# Mutational analysis of an antibody Fv against a bacterial divalent cation tolerance protein

Target, divalent cation tolerance protein: MNIIVYTTCPNEEVARTISHKVVTERLAACVHRHQAGTSVYEWEGRVEEDSEILLMIKTKEKLYEPLEAAILEAHPYDVPEIIAVSIDNGLAAYLRWIDHLD

Starting Fv, with heavy (HC) and light (LC) chains each numbered sequentially: VH: QVQLVQSGAEVKKPGASVKVSCKASGYTFTLFGISWVRQAPGQGLEWMGVIKLFGRTNYAQKLQGRVTMTTDTSTSTAYMELRSLRSDDTAVYYCARQYPKAGDVWGQGTTVTVSS VL: DIQMTQSPSSLSASVGDRVTITCRASEDIRYLLSWYQQKPGKAPKLLIYAASHLHTGVPSRFSGSGSGTDFTLTISSLQPEDFATYYCQQSYSSSTFGQGTKLEIK

Predicted complex (target, then binder):
């Protein structure tokens, strides 16, 4: 039913733009934009660190595909992190508010 | 209301260039890409390219090197310039707002005629 | 380039008929397919985006289905205003349109 979609952005401008885009297009009920954090990963045999901004996007499961498409249109990476998790339980009124997306 | 209004018809000679404008209104211009599509007389739709958010562009391979797509955010206007025109560039040229990788609002079209 | 093949190229049908138009991609495009209607002298009009999502204001008799390489546009009960040319478009890698399907009144 309801999901949280995470994506990481390279900077504030990208994060702000994606946040406003997906809410404006009614593909998400809201986006919580985190302060910059550090992503740690292995690349070509080395452990790398990058500063990135996490977006926490709340939406309906049936909107996942058009939401992914909107993020891909705006995101500067060729293969951005876009992952979804199910919301197993929550305050009923809040979950209904997310479901109001048409 | 969301609207795209294009510049008027053009008649050009081979070797010239054309620049078509597409003025947007009724929405936050910087949140959407603009694609360009043309249609030769009696033919189907041909994708020319897209200018995405942050000015990033992706052009059809066949037009690479001859086309330039730009925007002016202060006037909410997109532009498409096609250089070294040939007779087979005669077409109606459309701009379209991108809404999850689909054109949801289209301009009225601009007829470009290339003849000697 | 990803080739998009529409079938049929043209189709004659009567008001009230169920009409099916297909679009096949030369490689996997996931759900990144849209359907458009175009009438002579007019700009295309979006019907379906993301393979199956009906665009705002489009009548519910239109529906889209499919994923990967095979996609279908269905008109459940054809109306007089539905006579037009229909195009699919992939947006997975750059973009390409199908050749179009002309739907005519019988």
């Amino acid at each position: 039913m309801n999901i949280i979609v995470y994506t990481t952005c390279p900077n504030e401008e990208v994060a702000r733009t994606i946040s406003h885009k997906v809410v404006t297009e009614r593909l998400a009920a809201c986006v919580h934009r985190h302060q910059a954090g550090t992503s740690v990963y292995e690349w070509e045999g080395r452990v790398e660190e990058d500063s990135e901004i996490l977006l926490m996007i709340k939406t309906k499961e049936k909107l996942y595909e058009p939401l992914e498409a909107a993020i891909l249109e705006a995101h500067p990476y060729d293969v951005p992190e876009i992952i979804a998790v199910s919301i197993d339980n929550g305050l009923a009124a809040y979950l209904r508010w997310i479901d109001h997306l048409d | 209301q969301v609207q795209l209004v294009q510049s008027g018809a053009e008649v050009k000679k081979p070797g010239a260039s054309v620049k078509v404008s597409c003025k947007a209104s009724g929405y936050t211009f910087t949140l959407f890409g603009i694609s360009w599509v043309r249609q030769a007389p009696g033919q189907g739709l041909e994708w020319m390219g897209v200018i995405k958010l942050f000015g990033r562009t992706n052009y059809a391979q066949k037009l690479q090197g001859r086309v330039t797509m730009t925007t002016d955010t202060s006037t909410s206007t997109a532009y498409m310039e096609l250089r070294s025109l040939r007779s087979d560039d005669t077409a109606v040229y459309y701009c379209a707002r991108q809404y999850p990788k689909a054109g949801d609002v289209w301009g009225q079209g601009t007829t470009v005629t290339v003849s000697s | 380039d990803i080739q998009m093949t529409q079938s049929p190229s043209s189709l004659s049908a009567s008001v009230g008929d169920r009409v099916t138009i297909t679009c096949r991609a030369s490689e996997d495009i996931r759900y990144l397919l849209s359907w458009y209607q175009q009438k002579p002298g007019k700009a295309p009009k979006l019907l379906i985006y993301a393979a199956s999502h009906l665009h705002t204001g489009v009548p519910s008799r239109f529906s889209g289905s499919g994923s990967g390489t095979d996609f279908t546009l269905t008109i459940s009960s054809l109306q007089p205003e539905d006579f037009a040319t229909y195009y699919c478009q992939q947006s997975y890698s750059s973009s390409t349109f199908g050749q179009g399907t002309k739907l005519e009144i019988k």

All structures and effects on binding described here were computed, and none was measured experimentally.

## Variant 1

HC Thr30→Asp altered a CDR-H1 residue that only grazed target Thr17. The result was a predicted loss, and the starting design remained the template. The variant could not be placed reliably on the target, so its contacts offered no explanation.

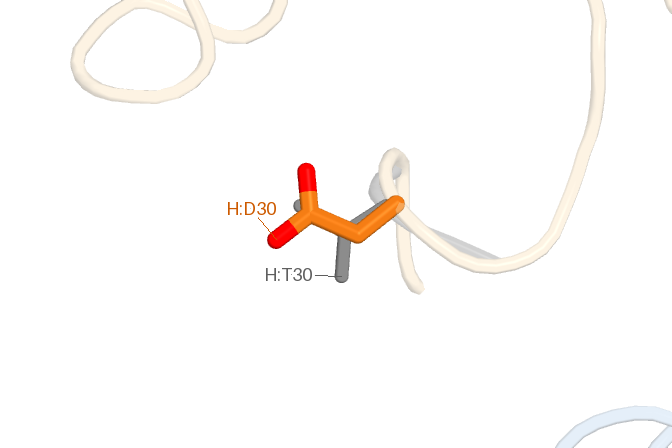
HC Thr30→Asp, with the old side chain gray and the new one orange; target residues, blue in close-ups, are too distant to appear here. In every panel, a dashed line is a polar contact in that particular model; the description keeps to bonds found in a majority of the models.

## Variant 2

HC Phe32→Tyr/Gly33→Ser changed adjacent CDR-H1 residues, of which Phe32 lay against target Glu25 and Gly33 scarcely reached target Glu73. The modelled interface improved, and this variant became the template.

HC Tyr32 kept the Glu25 contact, HC Ser33 packed against Glu73 and hydrogen-bonded to it, and HC Lys101 gained contact with target Leu72. Giving the carboxylate a small hydroxyl partner plausibly helped, although neither mutation was tested alone.

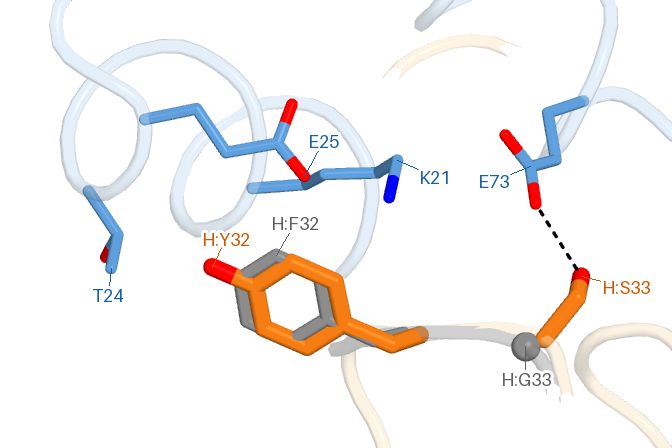
HC Phe32→Tyr/Gly33→Ser with target Lys21, Thr24, Glu25 and Glu73.

## Variant 3

HC Tyr32→Phe/Phe54→Ile removed the hydroxyl from the ring beside target Glu25 and replaced a CDR-H2 ring covering target Glu13, Val14 and Thr17. The predicted effect was strongly negative, and no dependable binding geometry emerged. Isoleucine may cover that helical surface less well than a flat ring, but its share of the loss was unknown.

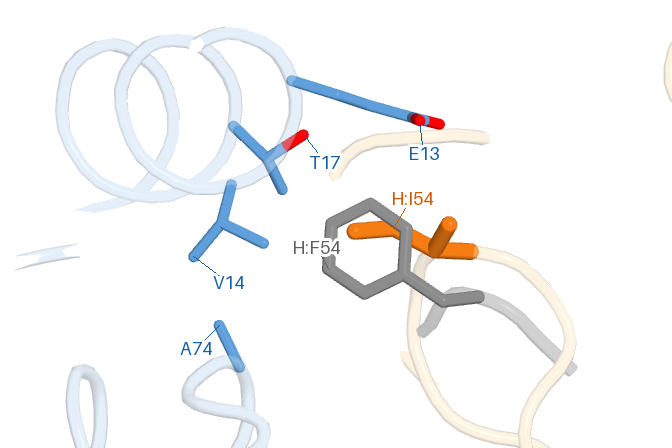
HC Phe54→Ile with target Glu13, Val14, Thr17 and Ala74.

## Variant 4

The next variant carried HC Leu31→Val/Lys52→Tyr. Leu31 in CDR-H1 contacted target Thr17, His20, Lys21 and Thr24, with a backbone hydrogen bond to Lys21, while Lys52 in CDR-H2 merely brushed target Glu73. This was a much poorer predicted binder, with an uncertain orientation. Valine may have been too short to span the helix face, or tyrosine too bulky for its site.

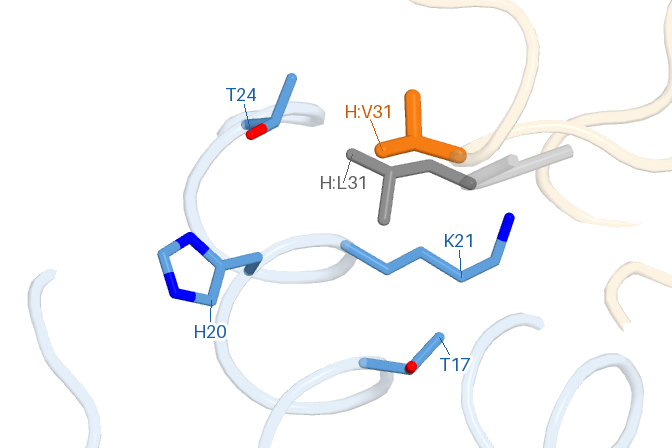
HC Leu31→Val, superimposed on the template's pose, with target Thr17, His20, Lys21 and Thr24.

## Variant 5

HC Phe54→His/Pro100→Met replaced the ring over target Glu13, Val14 and Thr17, together with a CDR-H3 proline resting on target Ala69 and Ala70. A large predicted loss followed, without a trustworthy model of the complex. A more polar ring and a longer side chain facing the alanines were both possible causes.

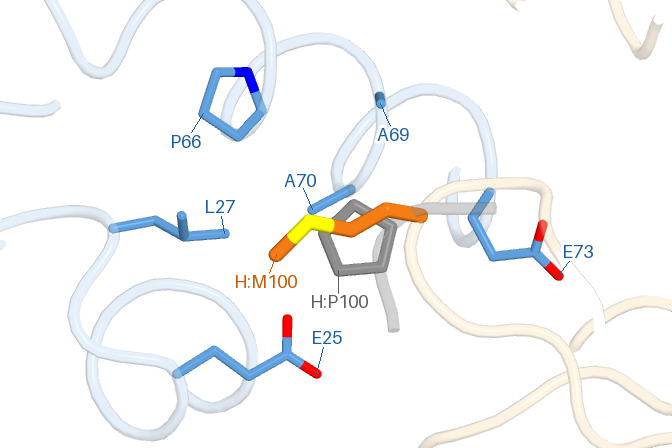
HC Pro100→Met with target Leu27, Pro66, Ala69 and Ala70.

## Variant 6

HC Gln98→Leu changed a CDR-H3 residue in marginal contact with target Lys21 and Glu73. The mutation was predicted to stabilize the complex and was carried forward.

The leucine itself only skimmed target Glu25 and Glu73. However, HC Lys101 formed a salt bridge to Glu73, giving up its backbone hydrogen bond to that residue and its contact with target Leu72. HC Ser33 also stopped packing against Glu73. The benefit may therefore have been indirect, with a nonpolar side chain changing how the loop settled.

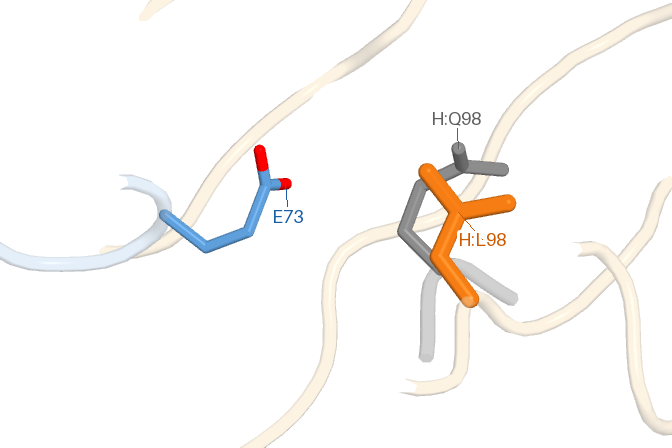
HC Gln98→Leu beside target Glu73.

## Variant 7

HC Tyr32→Phe/Arg56→Met altered the ring against target Glu25 and a CDR-H2 arginine hydrogen-bonded to the backbone of target Glu73 and Ala74. The modelled interface deteriorated sharply.

HC Phe32 still met Glu25, and HC Met56 lay against target Pro76. At Glu73, HC Ser33 regained its packing but HC Lys101 lost its salt bridge. A methionine side chain cannot donate hydrogen bonds to backbone carbonyls, which may have mattered, as may the missing tyrosine hydroxyl.

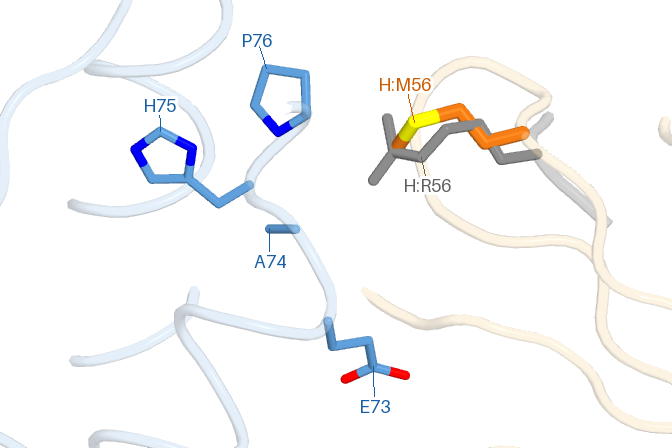
HC Arg56→Met with target Glu73, Ala74, His75 and Pro76.

## Variant 8

HC Leu53→Arg/LC Arg30→Lys involved a CDR-H2 leucine touching target Ala74 and a CDR-L1 arginine salt-bridged to target Glu68. The pair was predicted to destabilize the complex severely, and the new contacts could not be established. Arginine may have suited the small nonpolar contact poorly, while lysine preserves charge but lacks arginine's reach.

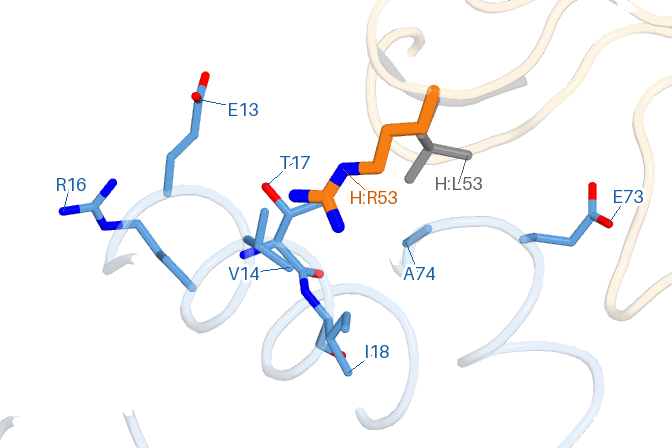
HC Leu53→Arg, superimposed on the template's pose, with target Glu13, Val14, Thr17, Glu73 and Ala74.

## Variant 9

In HC Tyr32→Asp/Pro100→Ile, the outgoing tyrosine had contacted target Glu25, and the proline target Pro66, Ala69 and Ala70. The predicted loss was large, and the binding mode remained unresolved. Repulsion between aspartate and Glu25 was a plausible contributor, alongside the added bulk in CDR-H3.

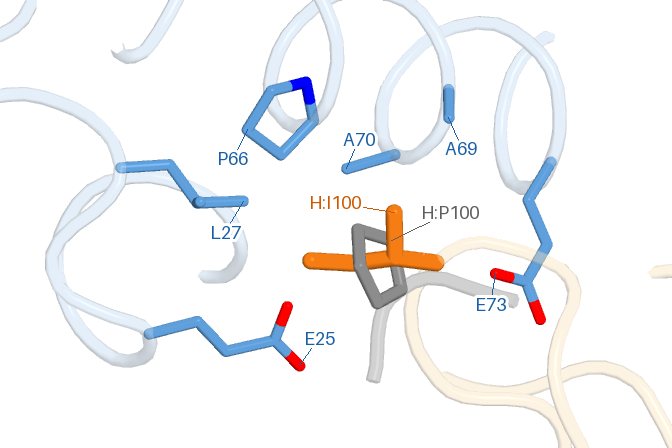
HC Pro100→Ile with target Glu25, Leu27, Pro66, Ala69, Ala70 and Glu73.

## Variant 10

HC Pro100→Ile was then made alone, again replacing the proline against target Pro66, Ala69 and Ala70. Its predicted effect was negative.

Isoleucine reached target Leu27 and kept Pro66 but left both alanines, suggesting a poorer fit against their helix. The HC Lys101 salt bridge disappeared, although HC Leu31 and Ser33 gained packing on target Thr17 and Glu73, respectively. The steeper loss in variant 9 implied that HC Asp32 had done additional harm there.

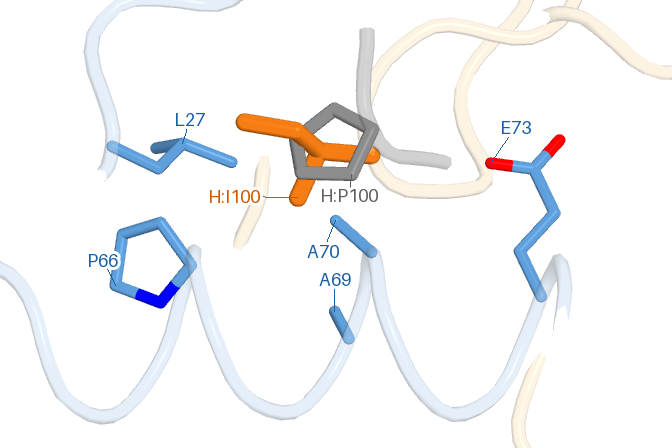
HC Pro100→Ile with target Leu27, Pro66, Ala69, Ala70 and Glu73.

## Variant 11

HC Leu53→Ile/Phe54→Tyr modified the CDR-H2 leucine on target Ala74 and the ring on target Glu13, Val14 and Thr17. The variant was a far poorer predicted binder and adopted no convincing pose. These neighbours may tolerate little change in branching or polarity, though their effects could not be separated.

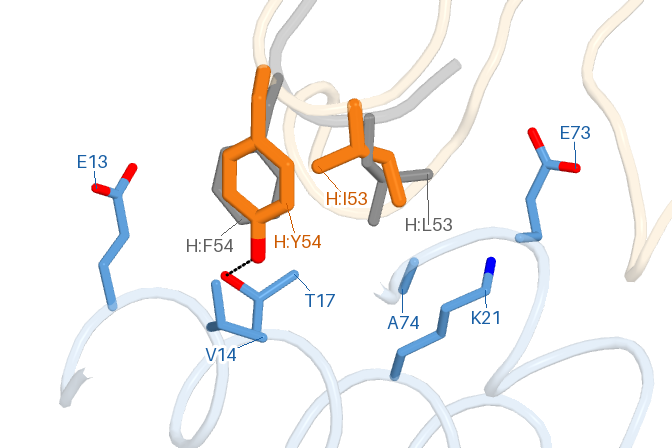
HC Leu53→Ile/Phe54→Tyr with target Glu13, Val14, Thr17 and Ala74.

## Variant 12

HC Tyr99→Ile/Lys101→Leu made two CDR-H3 positions aliphatic. Tyr99 had lain against target Glu25 and hydrogen-bonded to its backbone, while Lys101 had contacted target Ala69 and formed the Glu73 salt bridge. The modelled interface deteriorated.

HC Ile99 hardly reached Glu25 or Glu73, and HC Leu101 touched Glu73 without pairing its charge. These losses apparently outweighed the packing and backbone hydrogen bond that HC Ser33 gained with Glu73.

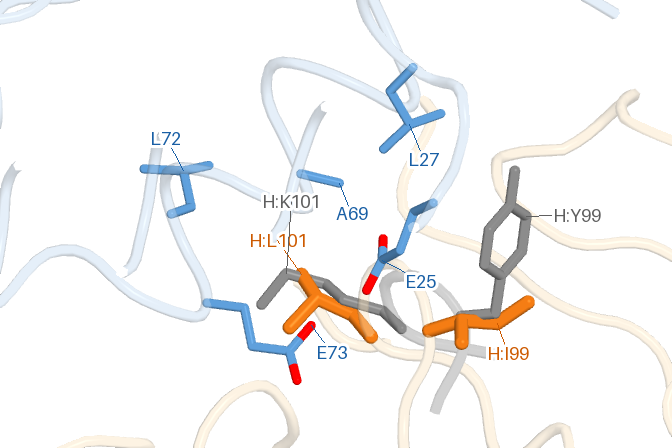
HC Tyr99→Ile/Lys101→Leu with target Glu25, Leu27, Ala69, Leu72 and Glu73.

## Variant 13

HC Thr30→Asp/Pro100→Ala replaced a threonine with no persistent target contact and the proline on target Pro66, Ala69 and Ala70. The combination gave a predicted gain and became the template.

HC Asp30 only grazed target Thr17, and HC Ala100 retained just Pro66. New packing appeared between HC Ser33 and target Glu73, HC Tyr99 and target Leu27, and HC Lys101 and target Leu72, while the Tyr99 hydrogen bond and Lys101 salt bridge were lost. Alanine may have let CDR-H3 relax without isoleucine's bulk. Asp30 alone had been unfavourable, but on a different template, so the credit remained unassigned.

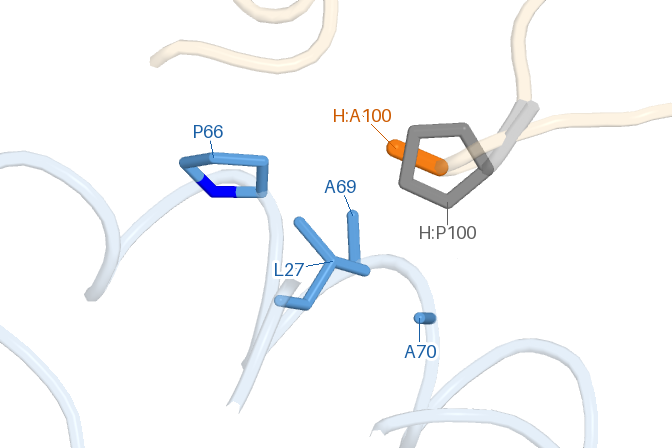
HC Pro100→Ala with target Leu27, Pro66, Ala69 and Ala70.

## Variant 14

HC Lys101→Phe exchanged the side chain lying along target Ala69, Leu72 and Glu73. The predicted effect was essentially neutral, and the template kept lysine.

Phenylalanine preserved those contacts and added a backbone hydrogen bond to Glu73, while packing of HC Ser33 on Glu73 and HC Tyr99 on target Leu27 lapsed. In this template, covering the helix seemed to matter more than carrying a positive charge.

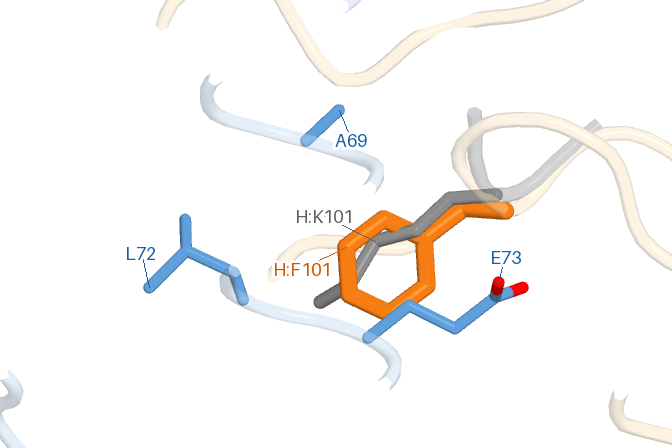
HC Lys101→Phe with target Ala69, Leu72 and Glu73.

## Variant 15

HC Tyr99→Arg/LC Tyr49→Ala replaced the CDR-H3 ring on target Glu25 and Leu27 and a framework ring on target Pro66. Together they were predicted to destabilize the complex.

HC Arg99 contacted Glu25 and hydrogen-bonded to its backbone but missed Leu27. LC Ala49 made no lasting contact, and LC Tyr31 lost its hydrogen bond to the backbone of target Ala69. Reduced aromatic packing at either site could account for the result.

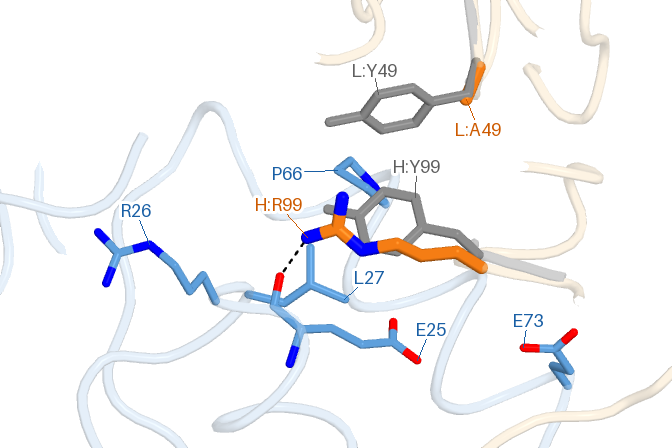
HC Tyr99→Arg/LC Tyr49→Ala with target Glu25, Arg26, Leu27, Pro66 and Glu73.

## Variant 16

HC Tyr99→Ile/Ala100→Pro changed the tyrosine against target Glu25 and Leu27 and the alanine against target Pro66. A large predicted loss resulted.

Proline recovered target Ala69 and Ala70, but isoleucine only brushed target Glu73, and HC Lys101 lost its packing on target Ala69, Leu72 and Glu73. A branched residue next to a rigid proline may have held the loop in a less suitable shape.

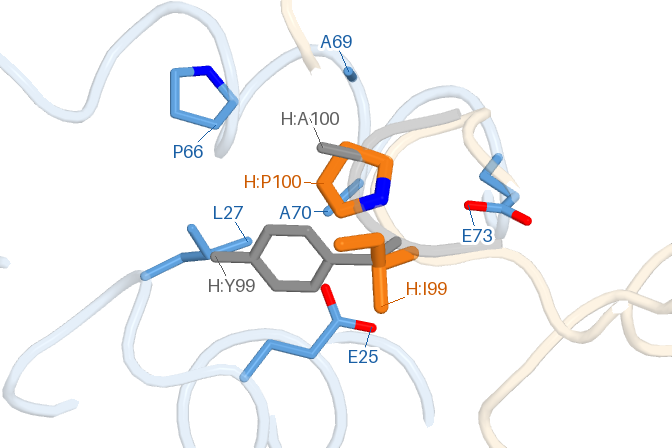
HC Tyr99→Ile/Ala100→Pro with target Glu25, Leu27, Pro66, Ala69, Ala70 and Glu73.

## Final design and target preferences

Variant 13 was the best design and a far better predicted binder than the starting Fv. It carried HC Thr30→Asp/Phe32→Tyr/Gly33→Ser/Gln98→Leu/Pro100→Ala.

Final sequence: VH: QVQLVQSGAEVKKPGASVKVSCKASGYTFDLYSISWVRQAPGQGLEWMGVIKLFGRTNYAQKLQGRVTMTTDTSTSTAYMELRSLRSDDTAVYYCARLYAKAGDVWGQGTTVTVSS VL: DIQMTQSPSSLSASVGDRVTITCRASEDIRYLLSWYQQKPGKAPKLLIYAASHLHTGVPSRFSGSGSGTDFTLTISSLQPEDFATYYCQQSYSSSTFGQGTKLEIK

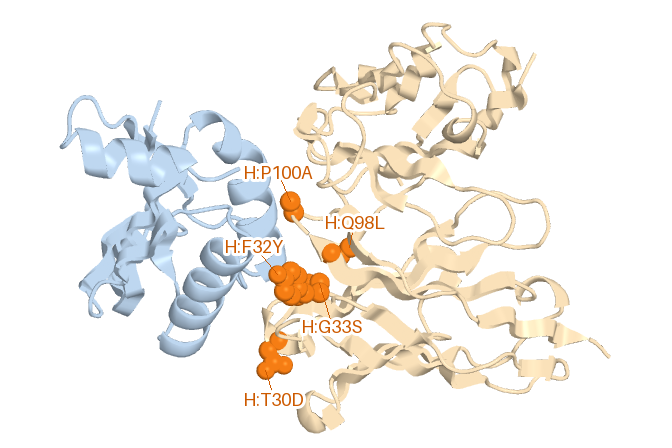
The final complex, with the target pale blue, the binder pale orange and side chains that differ from the start as orange spheres.

The predictions favoured retaining close-fitting nonpolar side chains on the target's helices: HC Leu31 on His20, Lys21 and Thr24, HC Leu53 on Ala74, and HC Phe54 on Glu13, Val14 and Thr17. Tyrosines at HC 32 and 99 suited target Glu25. Around target Glu73, the preferred combination was a small polar HC Ser33, a nonpolar HC Leu98 and a long or aromatic residue at HC 101, with a compact HC Ala100 facing target Pro66. The light chain remained unchanged, with LC Arg30 and Tyr31 providing polar partners for target Glu68, and LC Tyr49 and His53 placing rings against Pro66.

The models argued against isoleucine at HC 100 and, alongside it, an acid at HC 32. Predicted losses also accompanied every replacement of HC Leu31, Lys52, Leu53, Phe54, Arg56 or Tyr99, and of LC Arg30 or Tyr49. Those mutations were made only in pairs, so the predictions favour preserving these residues without showing that each is indispensable.